The starting design was a 71-residue minibinder that laid its first strand alongside a strand of its target, a bacterial Fe2OG dioxygenase domain-containing protein. All structures and binding outcomes described here were computed rather than measured.

Target sequence: MKNNILLKDKSLLISGFKKLTIKLPPEIREAVKARNWSLLDQNAFRLCNNDGLIFNELKNFHNFEEIEHLINIRNYIDDEDGIWHDDGSRYLAFSLSLNFAPDSIAGGELFLRKKSNKNEIVTLSPLAFGEMIIFLTGQYNFEHKVGMVTKGERISLAGWCS

Starting design: MRRVRGVLIPEGKGPSRVIIFMDGEEVDVDLEEIYEHFPEFKELFKELLASDPFEALRALFEKYKELERRR

The two are predicted to dock like this:
């Protein structure tokens, strides 16, 4: 599919990102509290598949056929987070926060910039449970990285729409 | 392409783990054990994670299966 025909929200093209609040089913919160990652993934898969809550919500901003997702838990992980990247062929990406105590997290910021203007960097601190950043990829001249977590635990459902 | 999902669980707060869901299986992979048996894979896995995390998960699943066959 062609990327410029698929974009539905022009304000997204200007800033490269938007913050959303997702009313998550209680099963997500319970799975995170229990650290039941298998149950969390099963629920995330349902939300991200066709007609799922996340799938339908993101269709308001961009057309796509599928979401690939993973659950990322970080709390002093290695330094691979220091590289800028653009997610290649995907159109839209998102980071859904599953943090109960975002104020206890140091580092773990999402950094976003245009590849044509690398000195202007948007910095987005970790968010509270159910808050999501959606952001554009290299298909729109954006790149991003997630900074190293230096304190606390950052739990996210990361996804890529293509 | 085979669909894959995963949970990346950090090394700093306990054993480094990746849970992988692929081909109707759920496997819980100990990265230190993988690196002990496939030392060259450690850098490859980090490179793949940075470029395409789903290719990284597929590659790790195959190493896990290879290690199971050796036991």
């Amino acid at each position: 599919m062609k990327n410029n025909i698929l974009l539905k929200d022009k304000s997204l093209l200007i800033s490269g990102f938007k913050k959303l609040t997702i009313k998550l089913p209680p099963e997500i919160r319970e799975a995170v509290k229990a650290r039941n990652w298998s149950l969390l993934d099963q629920n995330a898969f349902r939300l991200c598949n066709n007609d799922g809550l996340i799938f339908n919500e993101l269709k308001n901003f961009h057309n796509f056929e599928e979401i690939e997702h993973l659950i990322n838990i970080r709390n002093y992980i290695d330094d691979e987070d220091g590289i800028w990247h653009d997610d290649g062929s995907r159109y839209l990406a998102f980071s859904l926060s599953l943090n109960f105590a975002p104020d206890s997290i140091a580092g773990g910021e999402l950094f976003l910039r245009k590849k044509s203007n690398k000195n202007e960097i948007v910095t987005l601190s970790p968010l509270a449970f159910g808050e999501m950043i959606i952001f554009l990829t290299g298909q729109y001249n954006f790149e991003h990285k997630v900074g190293m977590v230096t304190k606390g635990e950052r739990i996210s459902l990361a996804g890529w729409c293509s | 392409m085979r669909r894959v999902r995963g949970v990346l669980i950090p090394e700093g707060k306990g054993p480094s783990r990746v849970i992988i869901f692929m081909d109707g299986e759920e496997v819980d992979v100990d990265l230190e054990e993988i690196y002990e048996h496939f030392p060259e894979f450690k850098e490859l896995f980090k490179e793949l994670l940075a470029s395409d995390p789903f290719e990284a998960l597929r590659a790790l699943f195959e190493k896990y299966k290879e290690l199971e066959r050796r036991r």

The binder's Gly6 and Leu8 paired through backbone hydrogen bonds with the target strand bearing Ile71 and Ile73, and its Pro10 rested against target Ile73, Arg74 and Asn75. On one flank, binder Val7, Ile9 and Ile19 gathered around target Trp37, while binder Arg5 and Phe21 met target Asp41. On the other, Pro53 and Phe54 of the binder's third helix covered target Leu70 and Trp160. Each step edited the working design, meaning the best binder so far.

The predicted binding outcome for I9L/P10E/K13G, compared with the starting design, was a wash. Binder Leu9 kept target Trp37 and added Ile73, while Gly13 only grazed the target. Binder Glu10 gained backbone hydrogen bonds and a salt bridge to target Arg74, but sat near the like charge of target Asp78, which may have offset those gains. The edits were not kept.

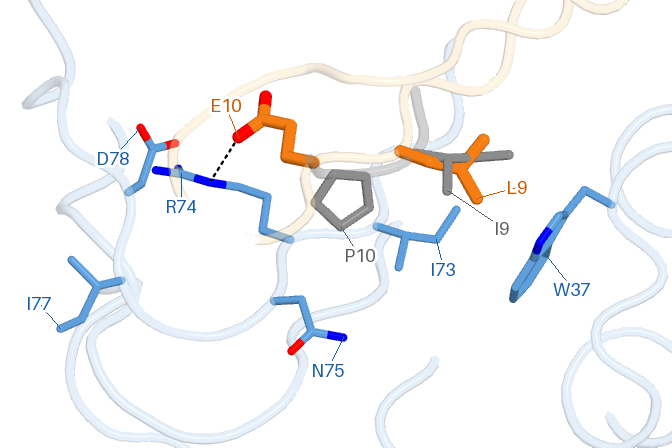
P10E and I9L near target Trp37, Ile73, Arg74 and Asp78, with old side chains gray, new ones orange and target residues blue. Throughout, dashed lines are the polar contacts of just the one model drawn; only those that persist from model to model count as bonds in the text.

With S51K/P53L, predicted binding improved. Binder Leu53 covered target Leu70 and Trp160 as proline had, and position 51 made no lasting contact before or after. Elsewhere, binder Glu11 gained a backbone hydrogen bond to target Asn75. Contacts at the edited positions did not explain the gain, and neither edit was tested alone. This became the working design.

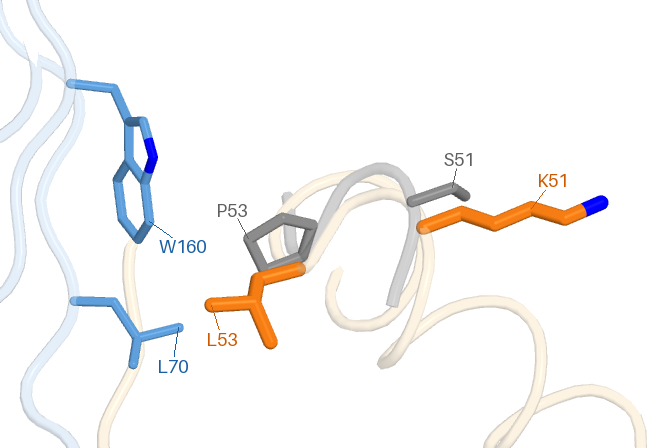
P53L and S51K, with target Leu70 and Trp160.

G6A/P10S/D28E weakened modelled binding. Binder Ala6 preserved the strand pairing, and position 28 stayed out of the interface. Binder Ser10 traded proline's packing for backbone hydrogen bonds to target Ile73 and Asn75, while the binder's Ile9 left target Trp37 and its Glu11 lost its backbone bonds. A more flexible loop may have positioned these neighbours less well.

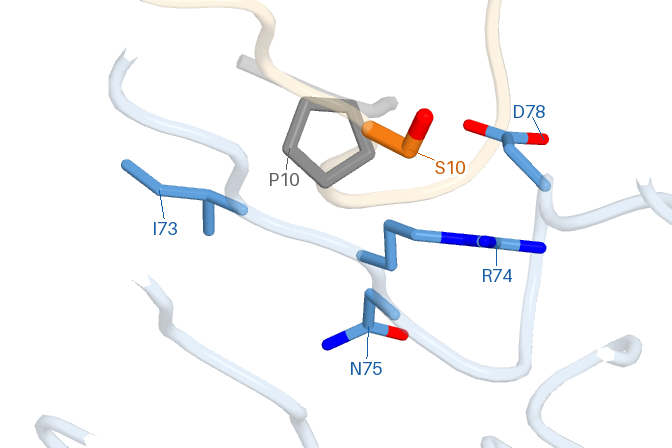
P10S beside target Ile73, Arg74, Asn75 and Asp78.

With the working design as the baseline, L8M/F21L sharply lowered predicted affinity. Binder Leu8 had lain against target Leu70 within the paired strand, and binder Phe21 against target Asp41. The variant could not be placed reliably, leaving no new contacts to interpret. Both replacements were hydrophobic, which suggested that shape also mattered at one or both sites.

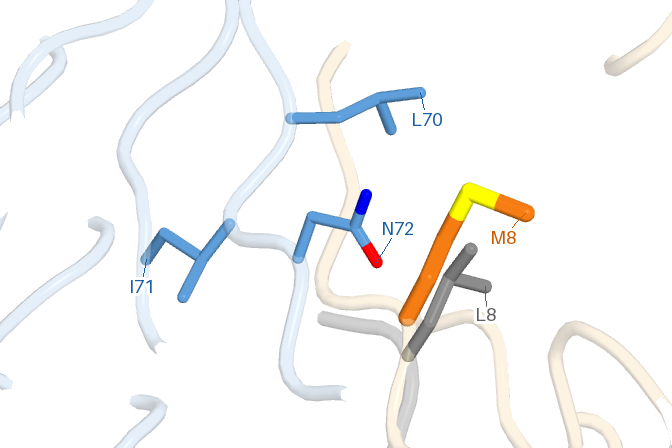
L8M beside target Leu70, Ile71 and Asn72.

With R3W/K46H included, the binder was expected to fall far short of the working design. Its Arg3 had only brushed the target in that model, and its new Trp3 lay against target Glu66 and Glu68. Binder His46 lost lysine's salt bridge to target Glu80. Removing positive charges near these acidic residues plausibly cost more than the new packing returned.

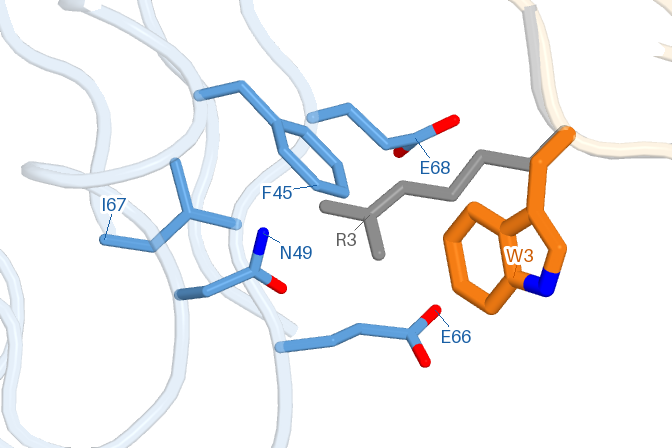
R3W near target Phe45, Glu66 and Glu68.

The computed outcome for S16Y/F21R/F54P, against the working design, was a loss. Binder Tyr16 gave up serine's hydrogen bond to target Asp78, and binder Arg21 scarcely reached target Asp41 despite their opposite charges. Binder Pro54 retained target Glu68 and Trp160 and added Arg90, but lost His69 and Leu70. Any of these changes could have contributed.

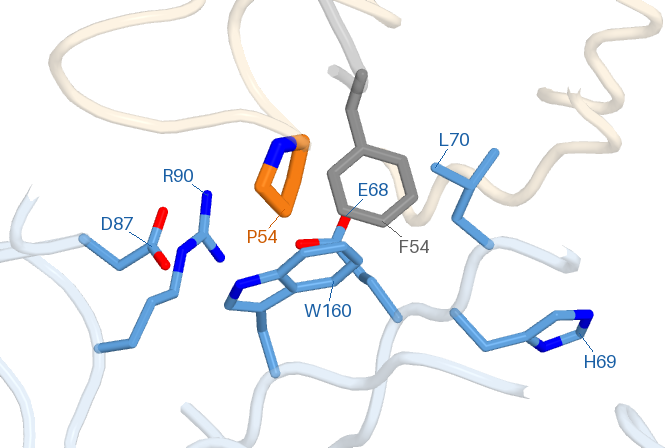
F54P among target Glu68, His69, Leu70, Arg90 and Trp160.

With E11R/K13G/L53P, modelled binding improved. Binder Arg11 kept the backbone hydrogen bonds to target Asn75 and Asp78 while removing a negative charge beside Asp78, a plausible source of the gain, though not an isolated one. Binder Gly13 made no lasting contact, the restored Pro53 still covered target Leu70 and Trp160, and binder Leu8 regained a contact with target Asn72. This became the working design, with Lys51 carried along.

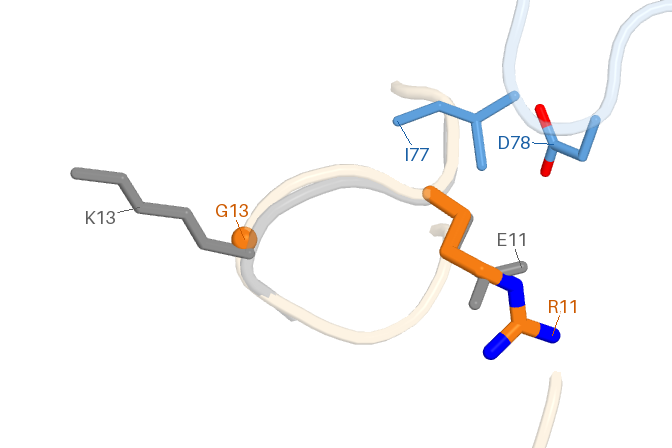
E11R and K13G near target Ile77 and Asp78.

I9L/P10E weakened predicted binding. Binder Leu9 shifted from target Trp37 to Ile73, and binder Glu10 again formed a salt bridge with target Arg74, but the binder's Arg11 lost its backbone bonds. The same edits had been neutral alongside K13G in the starting design, so their cost may have depended on the surrounding loop.

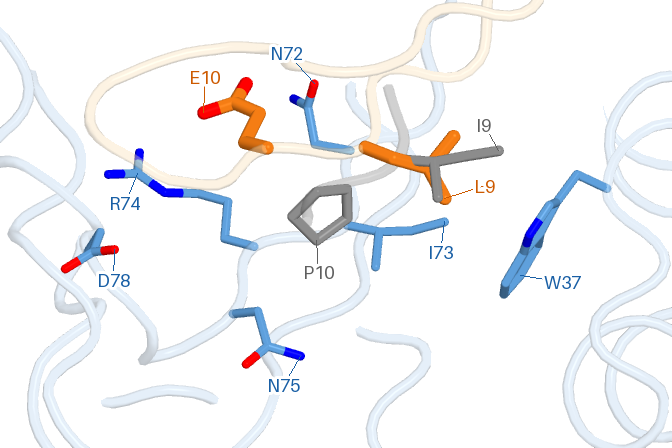
P10E and I9L near target Trp37, Ile73, Arg74 and Asn75.

Relative to the working design, I9L/P15K lowered computed affinity. Binder Leu9 touched both Trp37 and Ile73 of the target, while position 15 had no stable contact as proline or lysine. Once more, binder Arg11 lost its backbone bonds to target Asn75 and Asp78. Either altered branching in the strand or the loss of a rigid proline could have unsettled the loop.

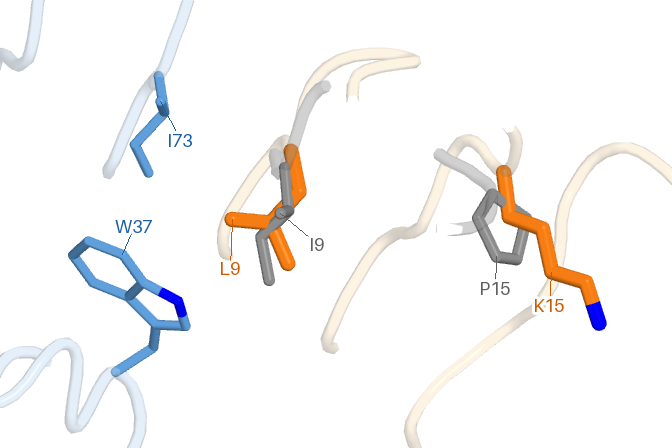
I9L and P15K, with target Trp37 and Ile73.

Carrying L8Q/P10D, the binder was predicted to underperform the working design by a wide margin. Its Gln8 kept the strand pairing and hydrogen-bonded to target Asn72, but set a polar side chain against target Leu70. Binder Asp10 formed a salt bridge with target Arg74 while approaching the like charge of Asp79. The binder also lost Arg3's salt bridge and Arg11's backbone bonds, and the new polar contacts apparently could not compensate.

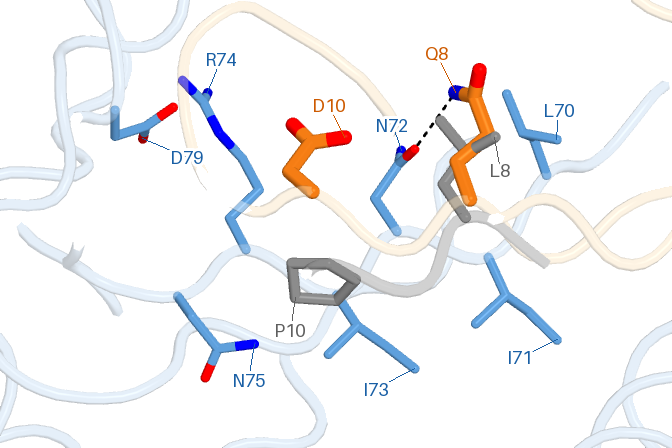
L8Q and P10D near target Leu70, Asn72, Arg74 and Asp79.

The modelled outcome for R3N/L8Y/F54Y, compared with the working design, was a large loss. No trustworthy placement emerged. The edits removed the charge that had paired with target Glu66 and enlarged binder side chains that had rested on target Leu70. Crowding of that hydrophobic patch was one possible cause, but there were no contacts to confirm it.

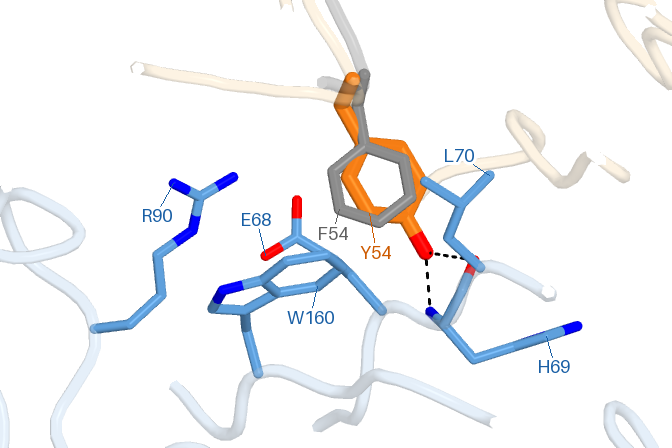
F54Y among target Glu68, His69, Leu70 and Trp160.

With R5V/G6Y/P10L, predicted binding suffered badly, and the binder's position became uncertain. Valine could not replace binder Arg5's salt bridge to target Asp41, and tyrosine added bulk where binder Gly6 had paired with target Ile71. Leucine meanwhile removed the proline ring at the strand's end. Each was a plausible liability, but their effects could not be separated.

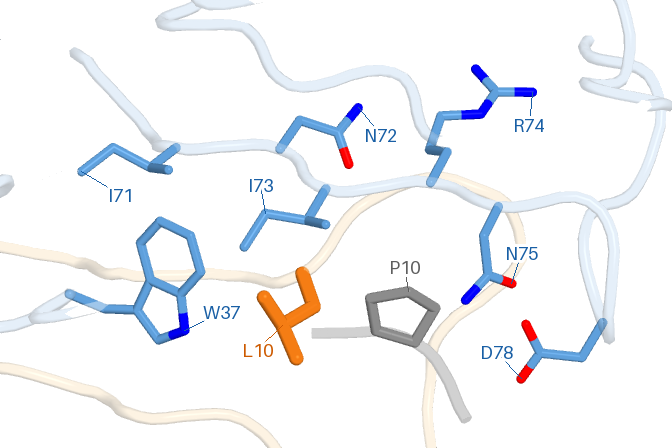
P10L laid onto the earlier design's pose, near target Ile73, Arg74 and Asn75.

R11D/F21E/F54K greatly weakened computed binding. The binder's Asp11 and Glu21 had no lasting hold on the target, as might be expected of acids introduced near target Asp78 and Asp41. Binder Lys54 formed a salt bridge with target Glu68, but left His69 and Leu70 and came near the target's positive Arg90. Charge repulsion and lost aromatic packing probably both contributed.

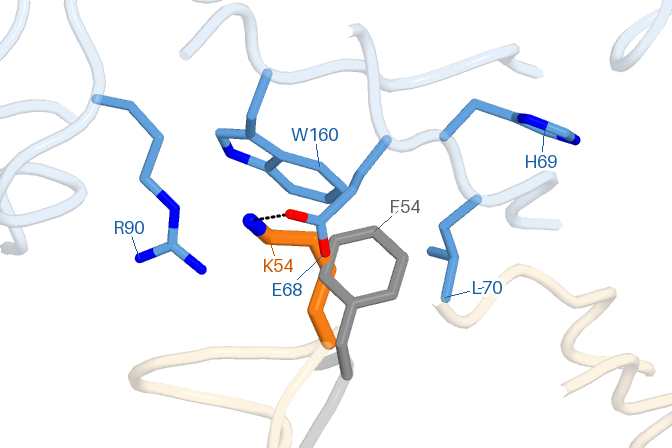
F54K among target Glu68, Leu70, Arg90 and Trp160.

Against the working design, I9F/P10V/R11Y lowered predicted affinity. Binder Phe9 reached target Trp37 and Ile73, but binder Val7 slipped off Trp37, perhaps displaced by the larger ring. Binder Val10 made backbone bonds to target Ile73 and Asn75, whereas binder Tyr11 merely leaned on Asn75, without arginine's hydrogen bonds. The rearranged contacts seemed a poor exchange for the old ones.

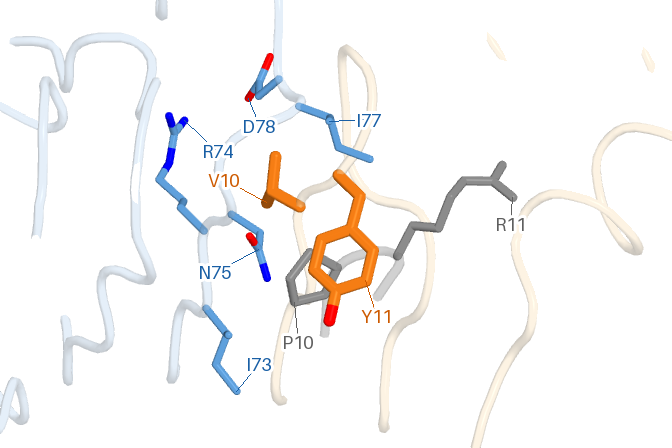
P10V and R11Y near target Ile73, Arg74, Asn75 and Asp78.

With R3E/P10S/F54M in place, the binder was expected to trail the working design by a long way. Its Glu3 reversed the charge that had paired with target Glu66, and its Met54 kept target Glu68 and Leu70 but lost His69 and Trp160. Binder Ser10 again gained backbone bonds as residue 11 lost its own, so the damage may have been spread over several sites.

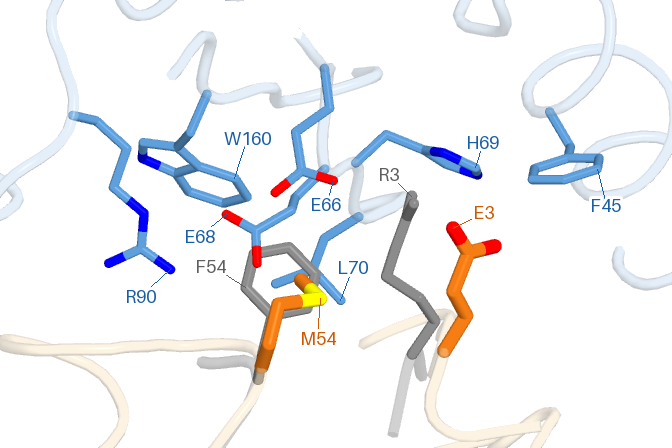
F54M and R3E near target Glu66, Glu68, Leu70 and Trp160.

The predicted outcome for R11M/F54R, relative to the working design, was a heavy loss. Binder Met11 only skimmed target Asp78. Binder Arg54 formed salt bridges with target Glu66 and Glu68 but abandoned His69, Leu70 and Trp160, while binder Arg3 lost its own bridge to Glu66. Charge pairs, which must compete with water, appeared to be poor substitutes for aromatic packing here.

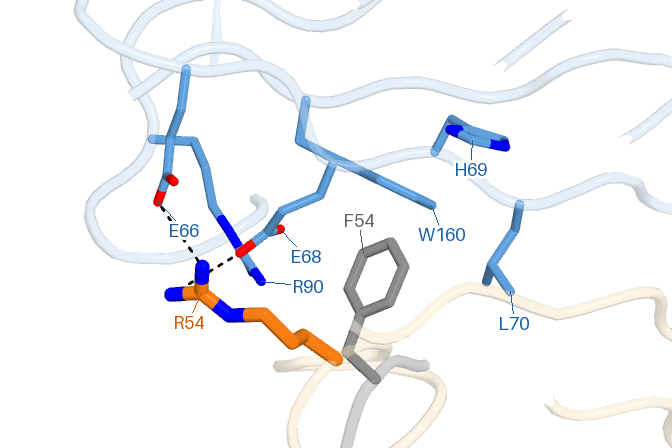
F54R among target Glu66, Glu68, Leu70 and Trp160.

With R11E/F21Y, modelled binding suffered severely. Binder Glu11 held no stable contact, although the binder's Gly14 gained a backbone bond to target Asp78. Binder Tyr21 stayed on target Asp41 but lost Ser38. Repulsion from Asp78 may have contributed, yet earlier working designs had tolerated Glu11, so the added hydroxyl at position 21 was also suspect.

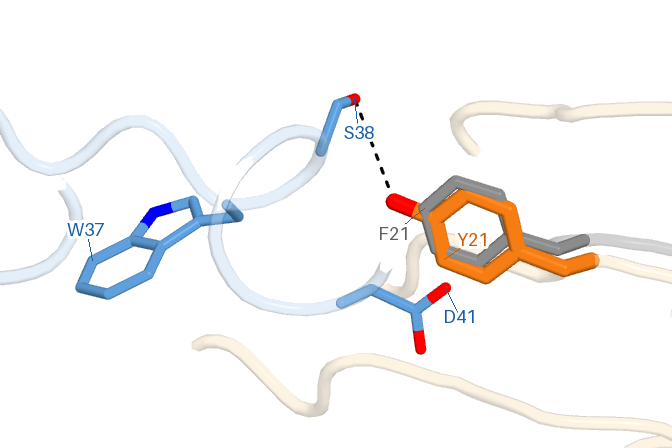
F21Y beside target Trp37, Ser38 and Asp41.

R5L/A50E weakened predicted binding drastically, and no dependable arrangement of the complex was found. Binder Arg5 had lain across target Phe45 and His69 while forming a salt bridge with Asp41, a dual role that leucine could not fill. Binder Glu50 put a charge where alanine had touched the target's hydrophobic Ile83. Either change could have been responsible.

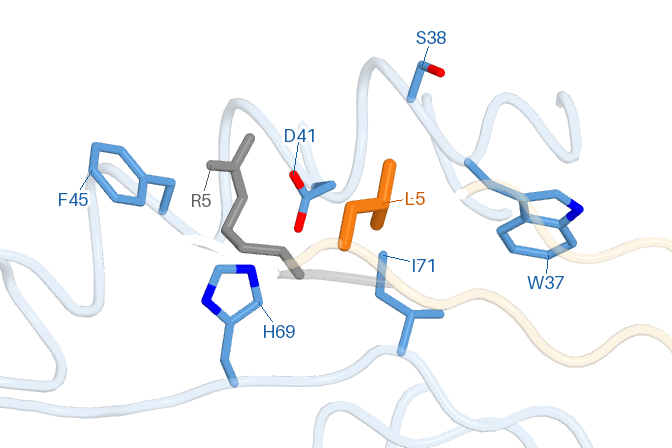
R5L near target Asp41, Phe45 and His69.

The best design overall was the one produced by E11R/K13G/L53P. Because position 53 had returned to proline, it differed from the start by E11R/K13G/S51K. It was predicted to bind better than the starting design, and its interface was modelled with confidence.

Final design: MRRVRGVLIPRGGGPSRVIIFMDGEEVDVDLEEIYEHFPEFKELFKELLAKDPFEALRALFEKYKELERRR

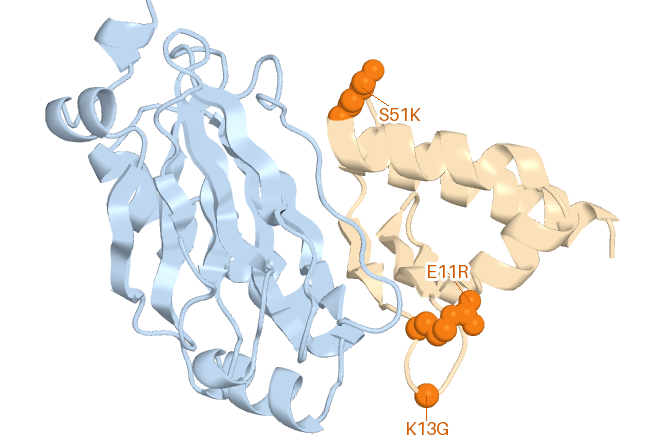
The whole final complex, with the target pale blue, the binder pale orange and side chains that differ from the start as orange spheres.

For this target, the predictions favored a binder strand paired with target Ile71 and Ile73, carrying Gly6, a hydrophobic Leu8 against target Leu70, and Val7 and Ile9 against target Trp37. They favored phenylalanine at binder position 21, beside target Ser38 and Asp41, and at position 54, over target Leu70 and Trp160, where neighbouring position 53 accepted proline or leucine. Around this core, they favored positive binder residues facing target acids: Arg3 at Glu66, Arg5 at Asp41, Arg11 at Asp78 and Lys46 at Glu80. Binder Pro10 seemed to help hold the loop in place.

Since edits always came in groups, these preferences remained inferences. Taken together, the predictions argued against placing acids near the target's acids, reshaping binder Leu8, Phe21 or Phe54, and giving up established packing or the backbone hydrogen bonds of binder residue 11 for a new salt bridge.